# Editing a nanobody against a barstar family protein

The target is a barstar family protein from Actinomycetes, or possibly one domain of it: MWWRERQSEPNSWARCSSQGREFWLNWAREGTNPYGPDPEPGTTYHLDGRHVTDVPAFHCALGEAVNGPGGYFGHDLSAVVDCLRGGYGAEPPFTLVWHDADVARVARTCLGVTPWRDRRPPTFEELLAFLAENGVDVRIA

The starting nanobody, numbered sequentially rather than by an antibody scheme: QLQLVESGGGLVQAGGSMRLSCAASRNIKYYYIGWHRQAPGKQRELVAKIFLELAEYADSVKGRFTISRDNTKNTVYLQMNSLKVEDTAVYYCAARYISGDEEYWGQGTQVTVSS

Structure prediction before any mutation:
Amino acid sequence: MWWRERQSEPNSWARCSSQGREFWLNWAREGTNPYGPDPEPGTTYHLDGRHVTDVPAFHCALGEAVNGPGGYFGHDLSAVVDCLRGGYGAEPPFTLVWHDADVARVARTCLGVTPWRDRRPPTFEELLAFLAENGVDVRIA
Amino acid sequence: QLQLVESGGGLVQAGGSMRLSCAASRNIKYYYIGWHRQAPGKQRELVAKIFLELAEYADSVKGRFTISRDNTKNTVYLQMNSLKVEDTAVYYCAARYISGDEEYWGQGTQVTVSS
């Protein structure tokens, strides 16, 4: 559905499974044409956390927070590190207001225990630590 | 590609203290780093892990062991206090990149706690 329509509204990925959200991220990466100049440092972005129930959802929401509906800002944390170096819509330092963050805080796929032996998504606290380390001031709203 | 080398093991009296070091061959900023141990005849178990400033511990070592890191030296430490005979094991340092699946392991260092 979303892959066949222009994205004028946010959260089209929210109705998708985790795999569908991964396809959405790939579409967003390929469909987002040349990156424009980043806004000035200190810009505030708003992440809609209402649907952030897994790691792909975090990336979908982050991409739309930075670059609008259908926007892209990394499909995994390695890609986010690359985006944070500039040229992808935002450059640290900046503020990220995370609305409805309790959804991610209690979501099993974002907030699960990270056992050493098995691959697991980062916890909510690990995501916050990662963002802070990279110059993103996260404010919970 | 990431190499890990443990050091600091040896013999110590019960109640004593010991500090293990894990030196990494490159920057470890975005790695999960953990200490595991394997006693004779037992399965290897996670003892402590660290990611950035977030540390977690096995219940059996909480309050006695402290994991820390020095990113300028690419080194992770395990401070072990109030050692017990049951802490006797080979201790392994292990690492995994935050978005990667590959685990890197050191060769281990022996810790022996005598009563």
């Amino acid at each position: 559905m979303w892959w066949r329509e222009r994205q004028s509204e946010p959260n089209s990925w929210a109705r998708c499974s985790s795999q569908g959200r991964e396809f959405w991220l790939n579409w967003a990466r390929e469909g987002t044409n040349p990156y424009g100049p980043d806004p000035e440092p200190g810009t505030t972005y708003h992440l809609d956390g209402r649907h952030v129930t897994d790691v792909p959802a975090f990336h979908c929401a982050l991409g739309e927070a930075v670059n609008g509906p259908g926007g892209y800002f990394g499909h995994d944390l390695s890609a986010v590190v690359d985006c944070l170096r500039g040229g992808y819509g935002a450059e640290p330092p900046f503020t990220l207001v995370w609305h409805d963050a309790d959804v991610a805080r209690v979501a099993r796929t974002c907030l699960g225990v990270t056992p050493w032996r098995d691959r697991r998504p980062p916890t909510f606290e690990e995501l916050l630590a990662f963002l802070a380390e990279n110059g993103v001031d996260v404010r919970i709203a | 590609q990431l190499q890990l080398v443990e050091s600091g093991g040896g013999l110590v009296q019960a109640g004593g203290s010991m500090r293990l070091s894990c030196a990494a061959s490159r920057n470890i900023k975005y790695y999960y780093i953990g200490w595991h141990r394997q006693a004779p005849g037992k399965q290897r178990e996670l003892v402590a892990k660290i990611f950035l400033e977030l540390a977690e511990y096995a219940d059996s070592v909480k309050g006695r062991f402290t994991i820390s890191r020095d990113n300028t030296k690419n080194t992770v430490y395990l401070q072990m206090n109030s050692l017990k005979v049951e802490d006797t094991a080979v201790y392994y340092c292990a690492a995994r990149y935050i978005s990667g699946d590959e685990e890197y392991w050191g060769q281990g260092t022996q810790v022996t706690v005598s009563s």

All structures and binding outcomes here are computational predictions, not measurements.

Trial 1. Do lysine in place of the binder's Leu52 (CDR2) and phenylalanine in place of Tyr97 (CDR3) tighten or loosen the modelled complex? Result: They loosen it greatly, so the starting design remains the baseline. Leu52 rests against the target's helical Ala129, Phe130 and Glu133, while Tyr97 only grazes target Ser78. The variant cannot be placed reliably. Losing leucine's hydrophobic contact is a plausible cause, though neither edit is tested alone.

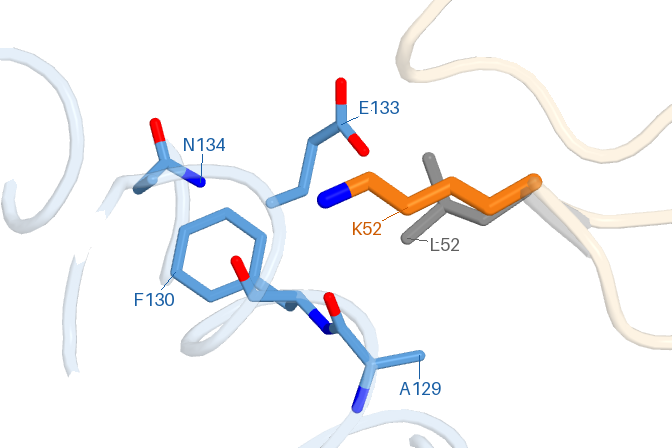
Lysine in place of Leu52, overlaid on the baseline pose near target Ala129, Phe130, Glu133 and Asn134, with the old side chain gray, the new one orange and target residues blue. These views use one predicted model apiece and draw its polar contacts as dashes; a bond that most other predictions lack is treated as absent in the text.

Trial 2. Would isoleucine in place of Phe51, in CDR2, improve on the baseline? Result: No, a large predicted setback. Phe51 lies against target Glu126, and with isoleucine no dependable binding mode emerges. Both side chains are hydrophobic, which suggests that the size and flat shape of the phenyl ring matter here.

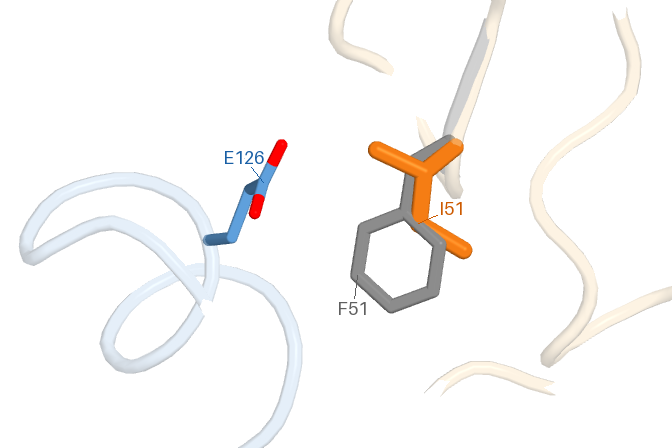
Isoleucine in place of Phe51, overlaid on the baseline pose beside target Glu126.

Trial 3. Say we put leucine in place of Glu53 (CDR2) and phenylalanine in place of Tyr97 (CDR3): gain, loss or no real change? Result: A loss in predicted binding. The original residues only brush target Ala129 and Ser78, respectively. The edits remove a charge and a hydroxyl and leave the pose uncertain, but such light contacts do not explain the loss.

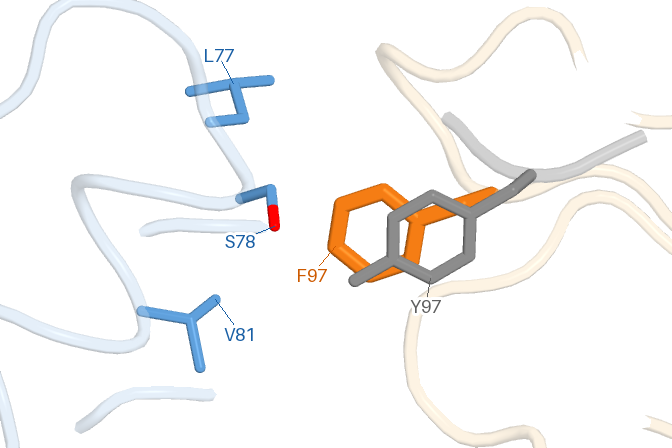
Phenylalanine in place of Tyr97, with target Leu77, Ser78 and Val81.

Trial 4. Does phenylalanine in place of Ile33, in CDR1, tighten or loosen the complex? Result: Neither; the modelled complex is about as good as before, and the baseline stays. Both side chains just skim target Trp116, so the added ring appears to find little extra surface.

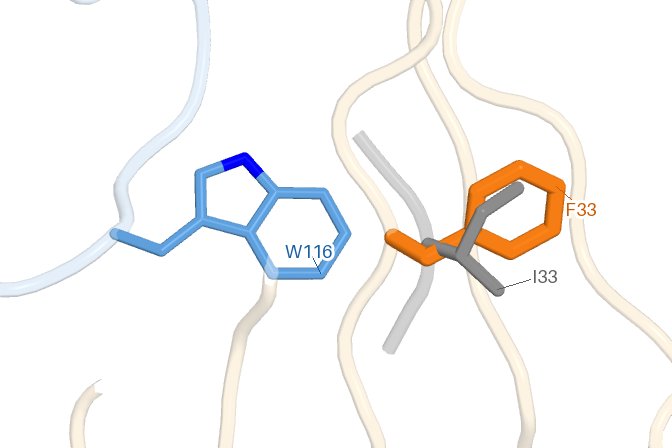
Phenylalanine in place of Ile33, with target Trp116.

Trial 5. Would lysine in place of Gly34 (CDR1) and histidine in place of Phe51 (CDR2) make a better binder? Result: No, a large setback in the model. Gly34 sits just within reach of target Trp116, Phe51 meets target Glu126, and the variant has no trustworthy pose. A long charged side chain may not fit where glycine does, or the more polar histidine may be a poor substitute for phenylalanine.

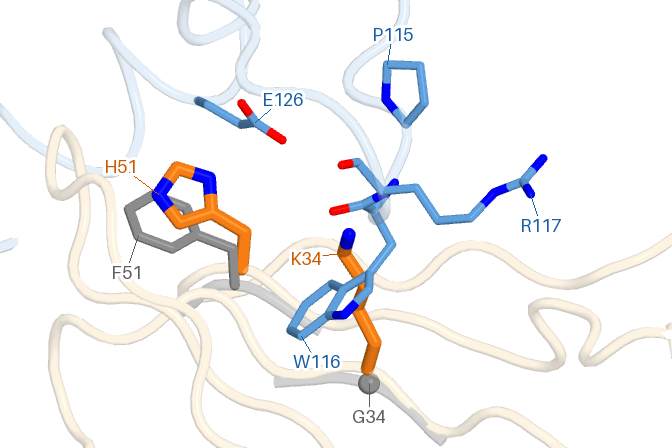
Histidine in place of Phe51 and lysine in place of Gly34, overlaid on the baseline pose with target Pro115, Trp116, Arg117 and Glu126.

Trial 6. Suppose the binder has asparagine in place of Leu52 (CDR2) and tyrosine in place of Arg96 (CDR3): does binding rise, fall or hold? Result: It is predicted to fall. Arg96 has only glancing contact with target Trp116 and Arg120, whereas Leu52 covers the target helix around Phe130. The new contacts are uncertain, but a small polar amide probably suits that patch less well than leucine.

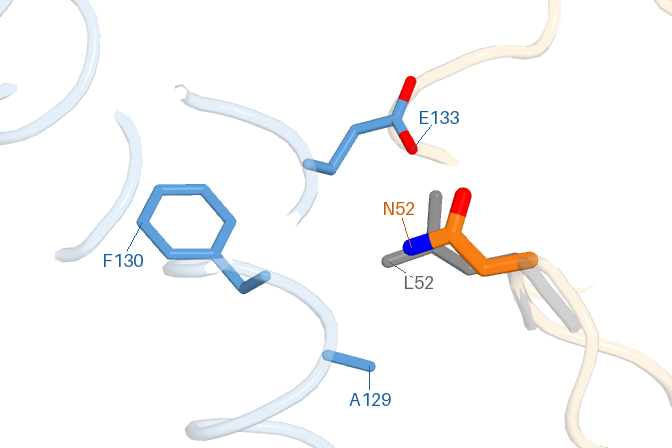
Asparagine in place of Leu52, overlaid on the baseline pose with target Ala129, Phe130 and Glu133.

Trial 7. In CDR1, do lysine in place of Tyr30 and tryptophan in place of Tyr32 tighten or loosen the complex? Result: The modelled complex is much looser. Tyr30 leans on target Val81 and Phe130 and hydrogen bonds to Asn134; Tyr32 meets target Trp116 and hydrogen bonds to Glu126. The variant finds no convincing pose, perhaps because position 30 loses its ring, position 32 grows too bulky, or both.

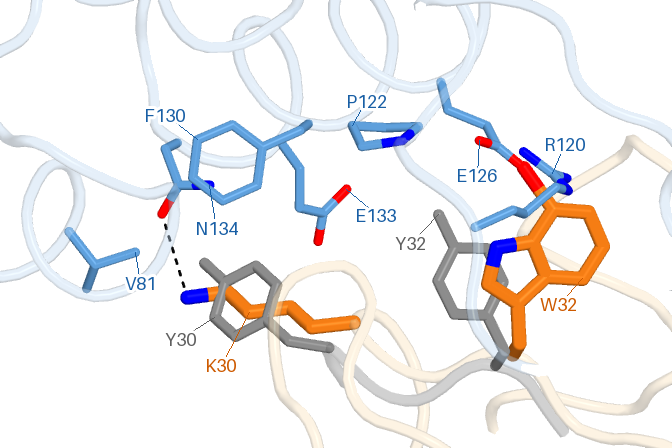
Tryptophan in place of Tyr32 and lysine in place of Tyr30, with target residues including Val81, Glu126, Phe130 and Asn134.

Trial 8. Would tryptophan in place of Phe51 (CDR2) and serine in place of Arg96 (CDR3) beat the baseline? Result: No, a predicted setback. The pose is too uncertain to show whether tryptophan keeps the contact with target Glu126. Its larger ring may fit poorly, although removing the arginine near target Trp116 and Arg120 could also contribute.

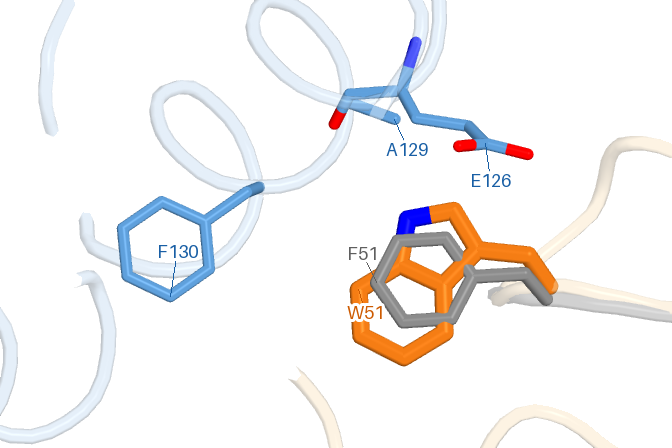
Tryptophan in place of Phe51, overlaid on the baseline pose with target Glu126, Ala129 and Phe130.

Trial 9. Say CDR3 gets tyrosine in place of Arg96 and valine in place of Ile98: gain, loss or no real change? Result: No real change in predicted binding, and neither edit is kept. Tyr96 makes fuller contact with target Trp116, while the shorter Val98 keeps target Leu77 but loses Phe130. Binder Tyr97 settles against target Ser78, and binder Lys49 comes near the similarly charged target Arg120. These effects may cancel. Since Tyr96 is tolerated here, Asn52 looks the likelier problem in trial 6.

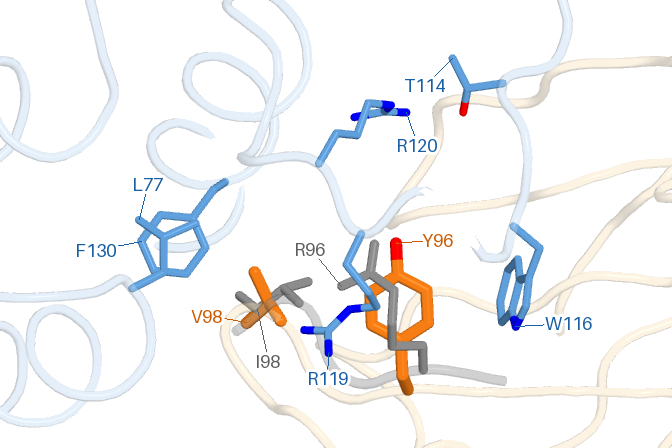
Tyrosine in place of Arg96 and valine in place of Ile98, with target residues including Leu77, Trp116, Arg120 and Phe130.

Trial 10. In CDR2, do leucine in place of Phe51 and methionine in place of Glu53 tighten or loosen the complex? Result: They loosen it in the model. The old residues press on target Glu126 and graze Ala129, respectively; the new ones cannot be located with confidence. This fits a preference for phenylalanine at 51, though position 53 also changes in the unfavorable trial 3.

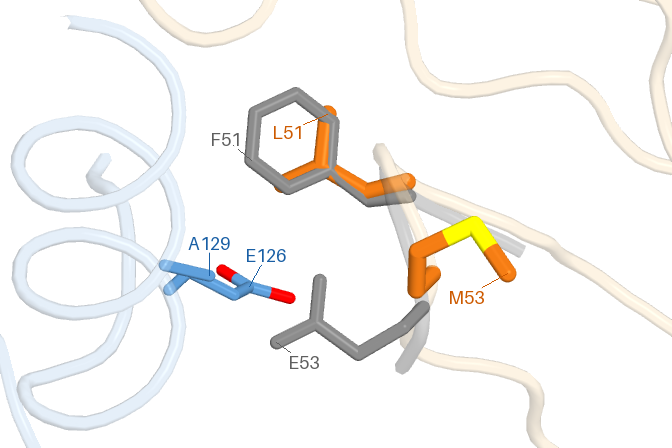
Leucine in place of Phe51 and methionine in place of Glu53, with target Glu126 and Ala129.

Trial 11. Would phenylalanine in place of Tyr30 and asparagine in place of Tyr32, both in CDR1, improve on the baseline? Result: Yes, a predicted improvement, and the variant becomes the baseline. Phe30 gives up target Val81 and the hydrogen bond to Asn134, lying against Phe130 and Glu133. Asn32 loses target Trp116 and only brushes Glu126. Meanwhile the binder's Lys49 gains a salt bridge to target Glu126, its Phe51 reaches target Phe130, and its Ile98 reaches target Pro122. The smaller side chains may let their neighbors seat better, but neither edit can take the credit alone.

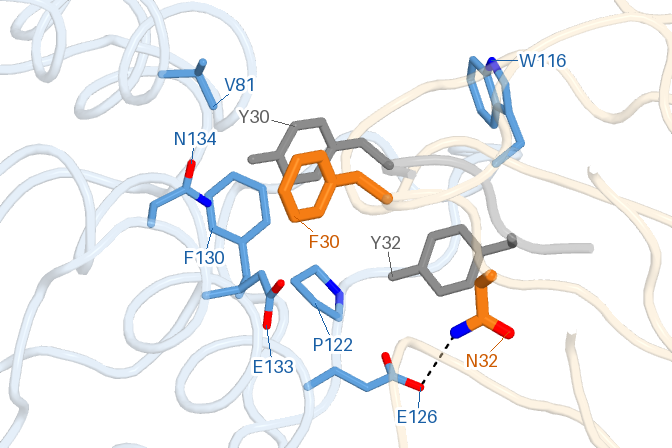
Phenylalanine in place of Tyr30 and asparagine in place of Tyr32, with target residues including Trp116, Glu126, Phe130 and Glu133.

Trial 12. With tryptophan in place of Gly100, in CDR3, does binding rise, fall or hold? Result: Computed binding falls, and the edit is dropped. Glycine has no consistent target contact. Tryptophan lies against target Arg119, but binder Ser99 loses its contact with target Leu77. Replacing flexible glycine may reshape the loop at a cost that outweighs the new contact.

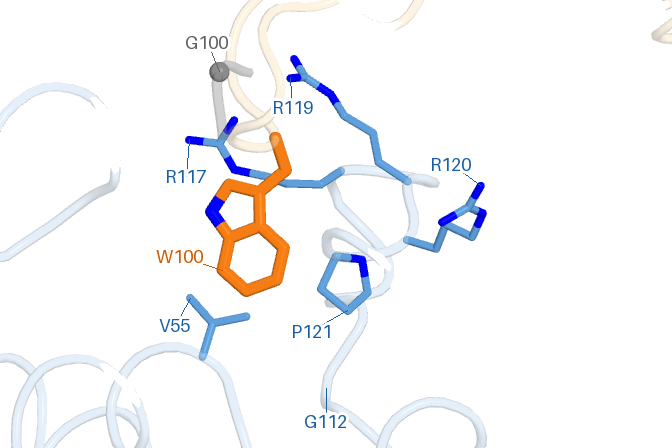
Tryptophan in place of Gly100, with target residues including Arg117, Arg119, Arg120 and Pro121.

Trial 13. Do valine in place of Ile33 (CDR1) and threonine in place of Ala55 (CDR2) tighten or loosen the complex? Result: They tighten the modelled complex, and both join the baseline. Neither position contacts the target consistently, before or after. Binder Glu56 is no longer close to target Glu126, so less repulsion between negative charges may help, but the contacts do not show how either edit brings that about.

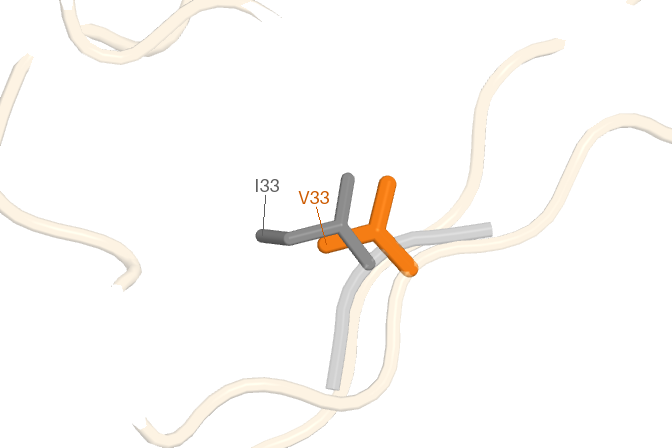
Valine in place of Ile33, with no target residue near enough to draw.

Trial 14. Would leucine in place of Phe30 (CDR1) and tyrosine in place of Asp101 (CDR3) be a step forward? Result: No, a large predicted setback, and the baseline stays. Phe30 rests on target Phe130 and Glu133, while Asp101 by now only grazes target Arg119. The variant has no reliable pose. As in trial 7, losing the ring at 30 may be costly, though the lost negative charge or added bulk at 101 could matter too.

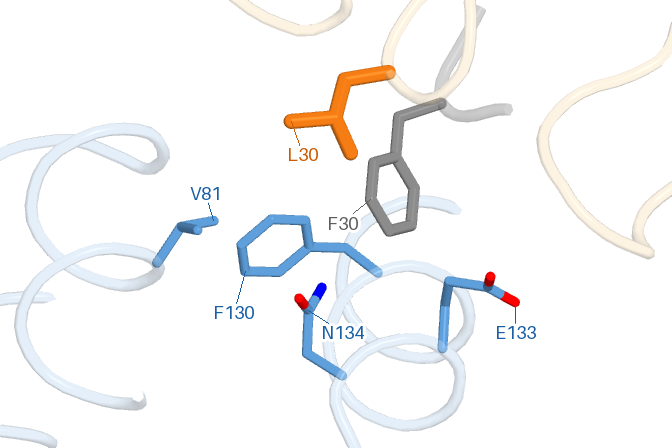
Leucine in place of Phe30, with target Val81, Phe130, Glu133 and Asn134.

Trial 15. Say we put aspartate in place of Ser99, in CDR3: gain, loss or no real change? Result: A gain in predicted binding, and the edit is kept. Asp99 preserves serine's contact with target Leu77 and adds a hydrogen bond to its backbone, for which a carboxylate is a good acceptor. That bond may anchor the loop, even as binder Arg96 loses its contact with target Arg120.

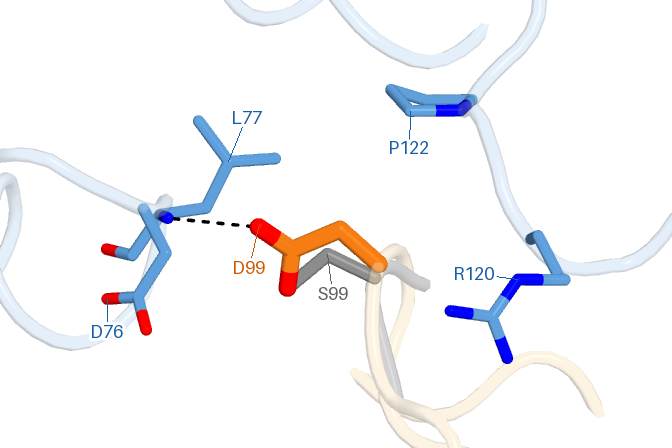
Aspartate in place of Ser99, with target Asp76, Leu77, Arg120 and Pro122.

The best design carries Phe30, Asn32, Val33, Thr55 and Asp99, has a confidently modelled interface, and is predicted to bind far better than the start: QLQLVESGGGLVQAGGSMRLSCAASRNIKFYNVGWHRQAPGKQRELVAKIFLELTEYADSVKGRFTISRDNTKNTVYLQMNSLKVEDTAVYYCAARYIDGDEEYWGQGTQVTVSS

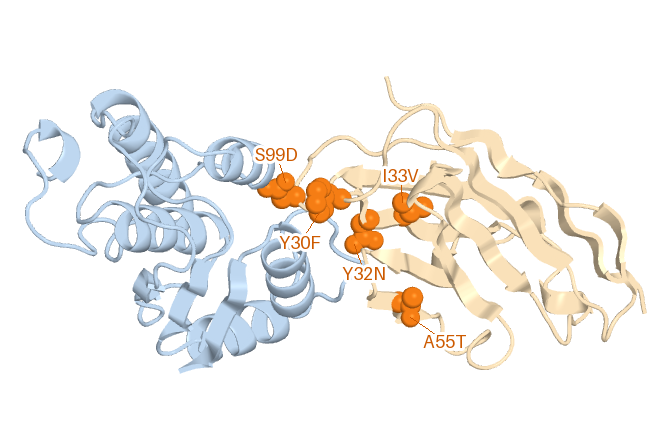
The final complex, with the target pale blue, the binder pale orange and side chains that differ from the start as orange spheres.

The predictions favor hydrophobic cover over the target helix that includes Glu125, Glu126, Ala129, Phe130 and Glu133. The binder supplies phenyl rings at 30 and 51, leucines at 52 and 54, and Ile98, which also reaches target Leu77 and Pro122. Binder Tyr97 adds contact with target Ser78.

Around that patch, they favor matched polar partners. Binder Lys29 and Glu103 form salt bridges with target Glu133 and Arg119, respectively. The binder's compact Asn32 hydrogen bonds to target Glu126 in the final model, and its Asp99 to the backbone of target Leu77.

The predictions argue against replacing Phe51 and, less certainly because the edits come in pairs, against polar residues at 52, hydrophobic replacements for Glu53 and loss of the ring at 30. Extra bulk is no shortcut either: phenylalanine at 33 leaves predicted binding about the same, and tryptophan at 100 weakens it despite making a new contact.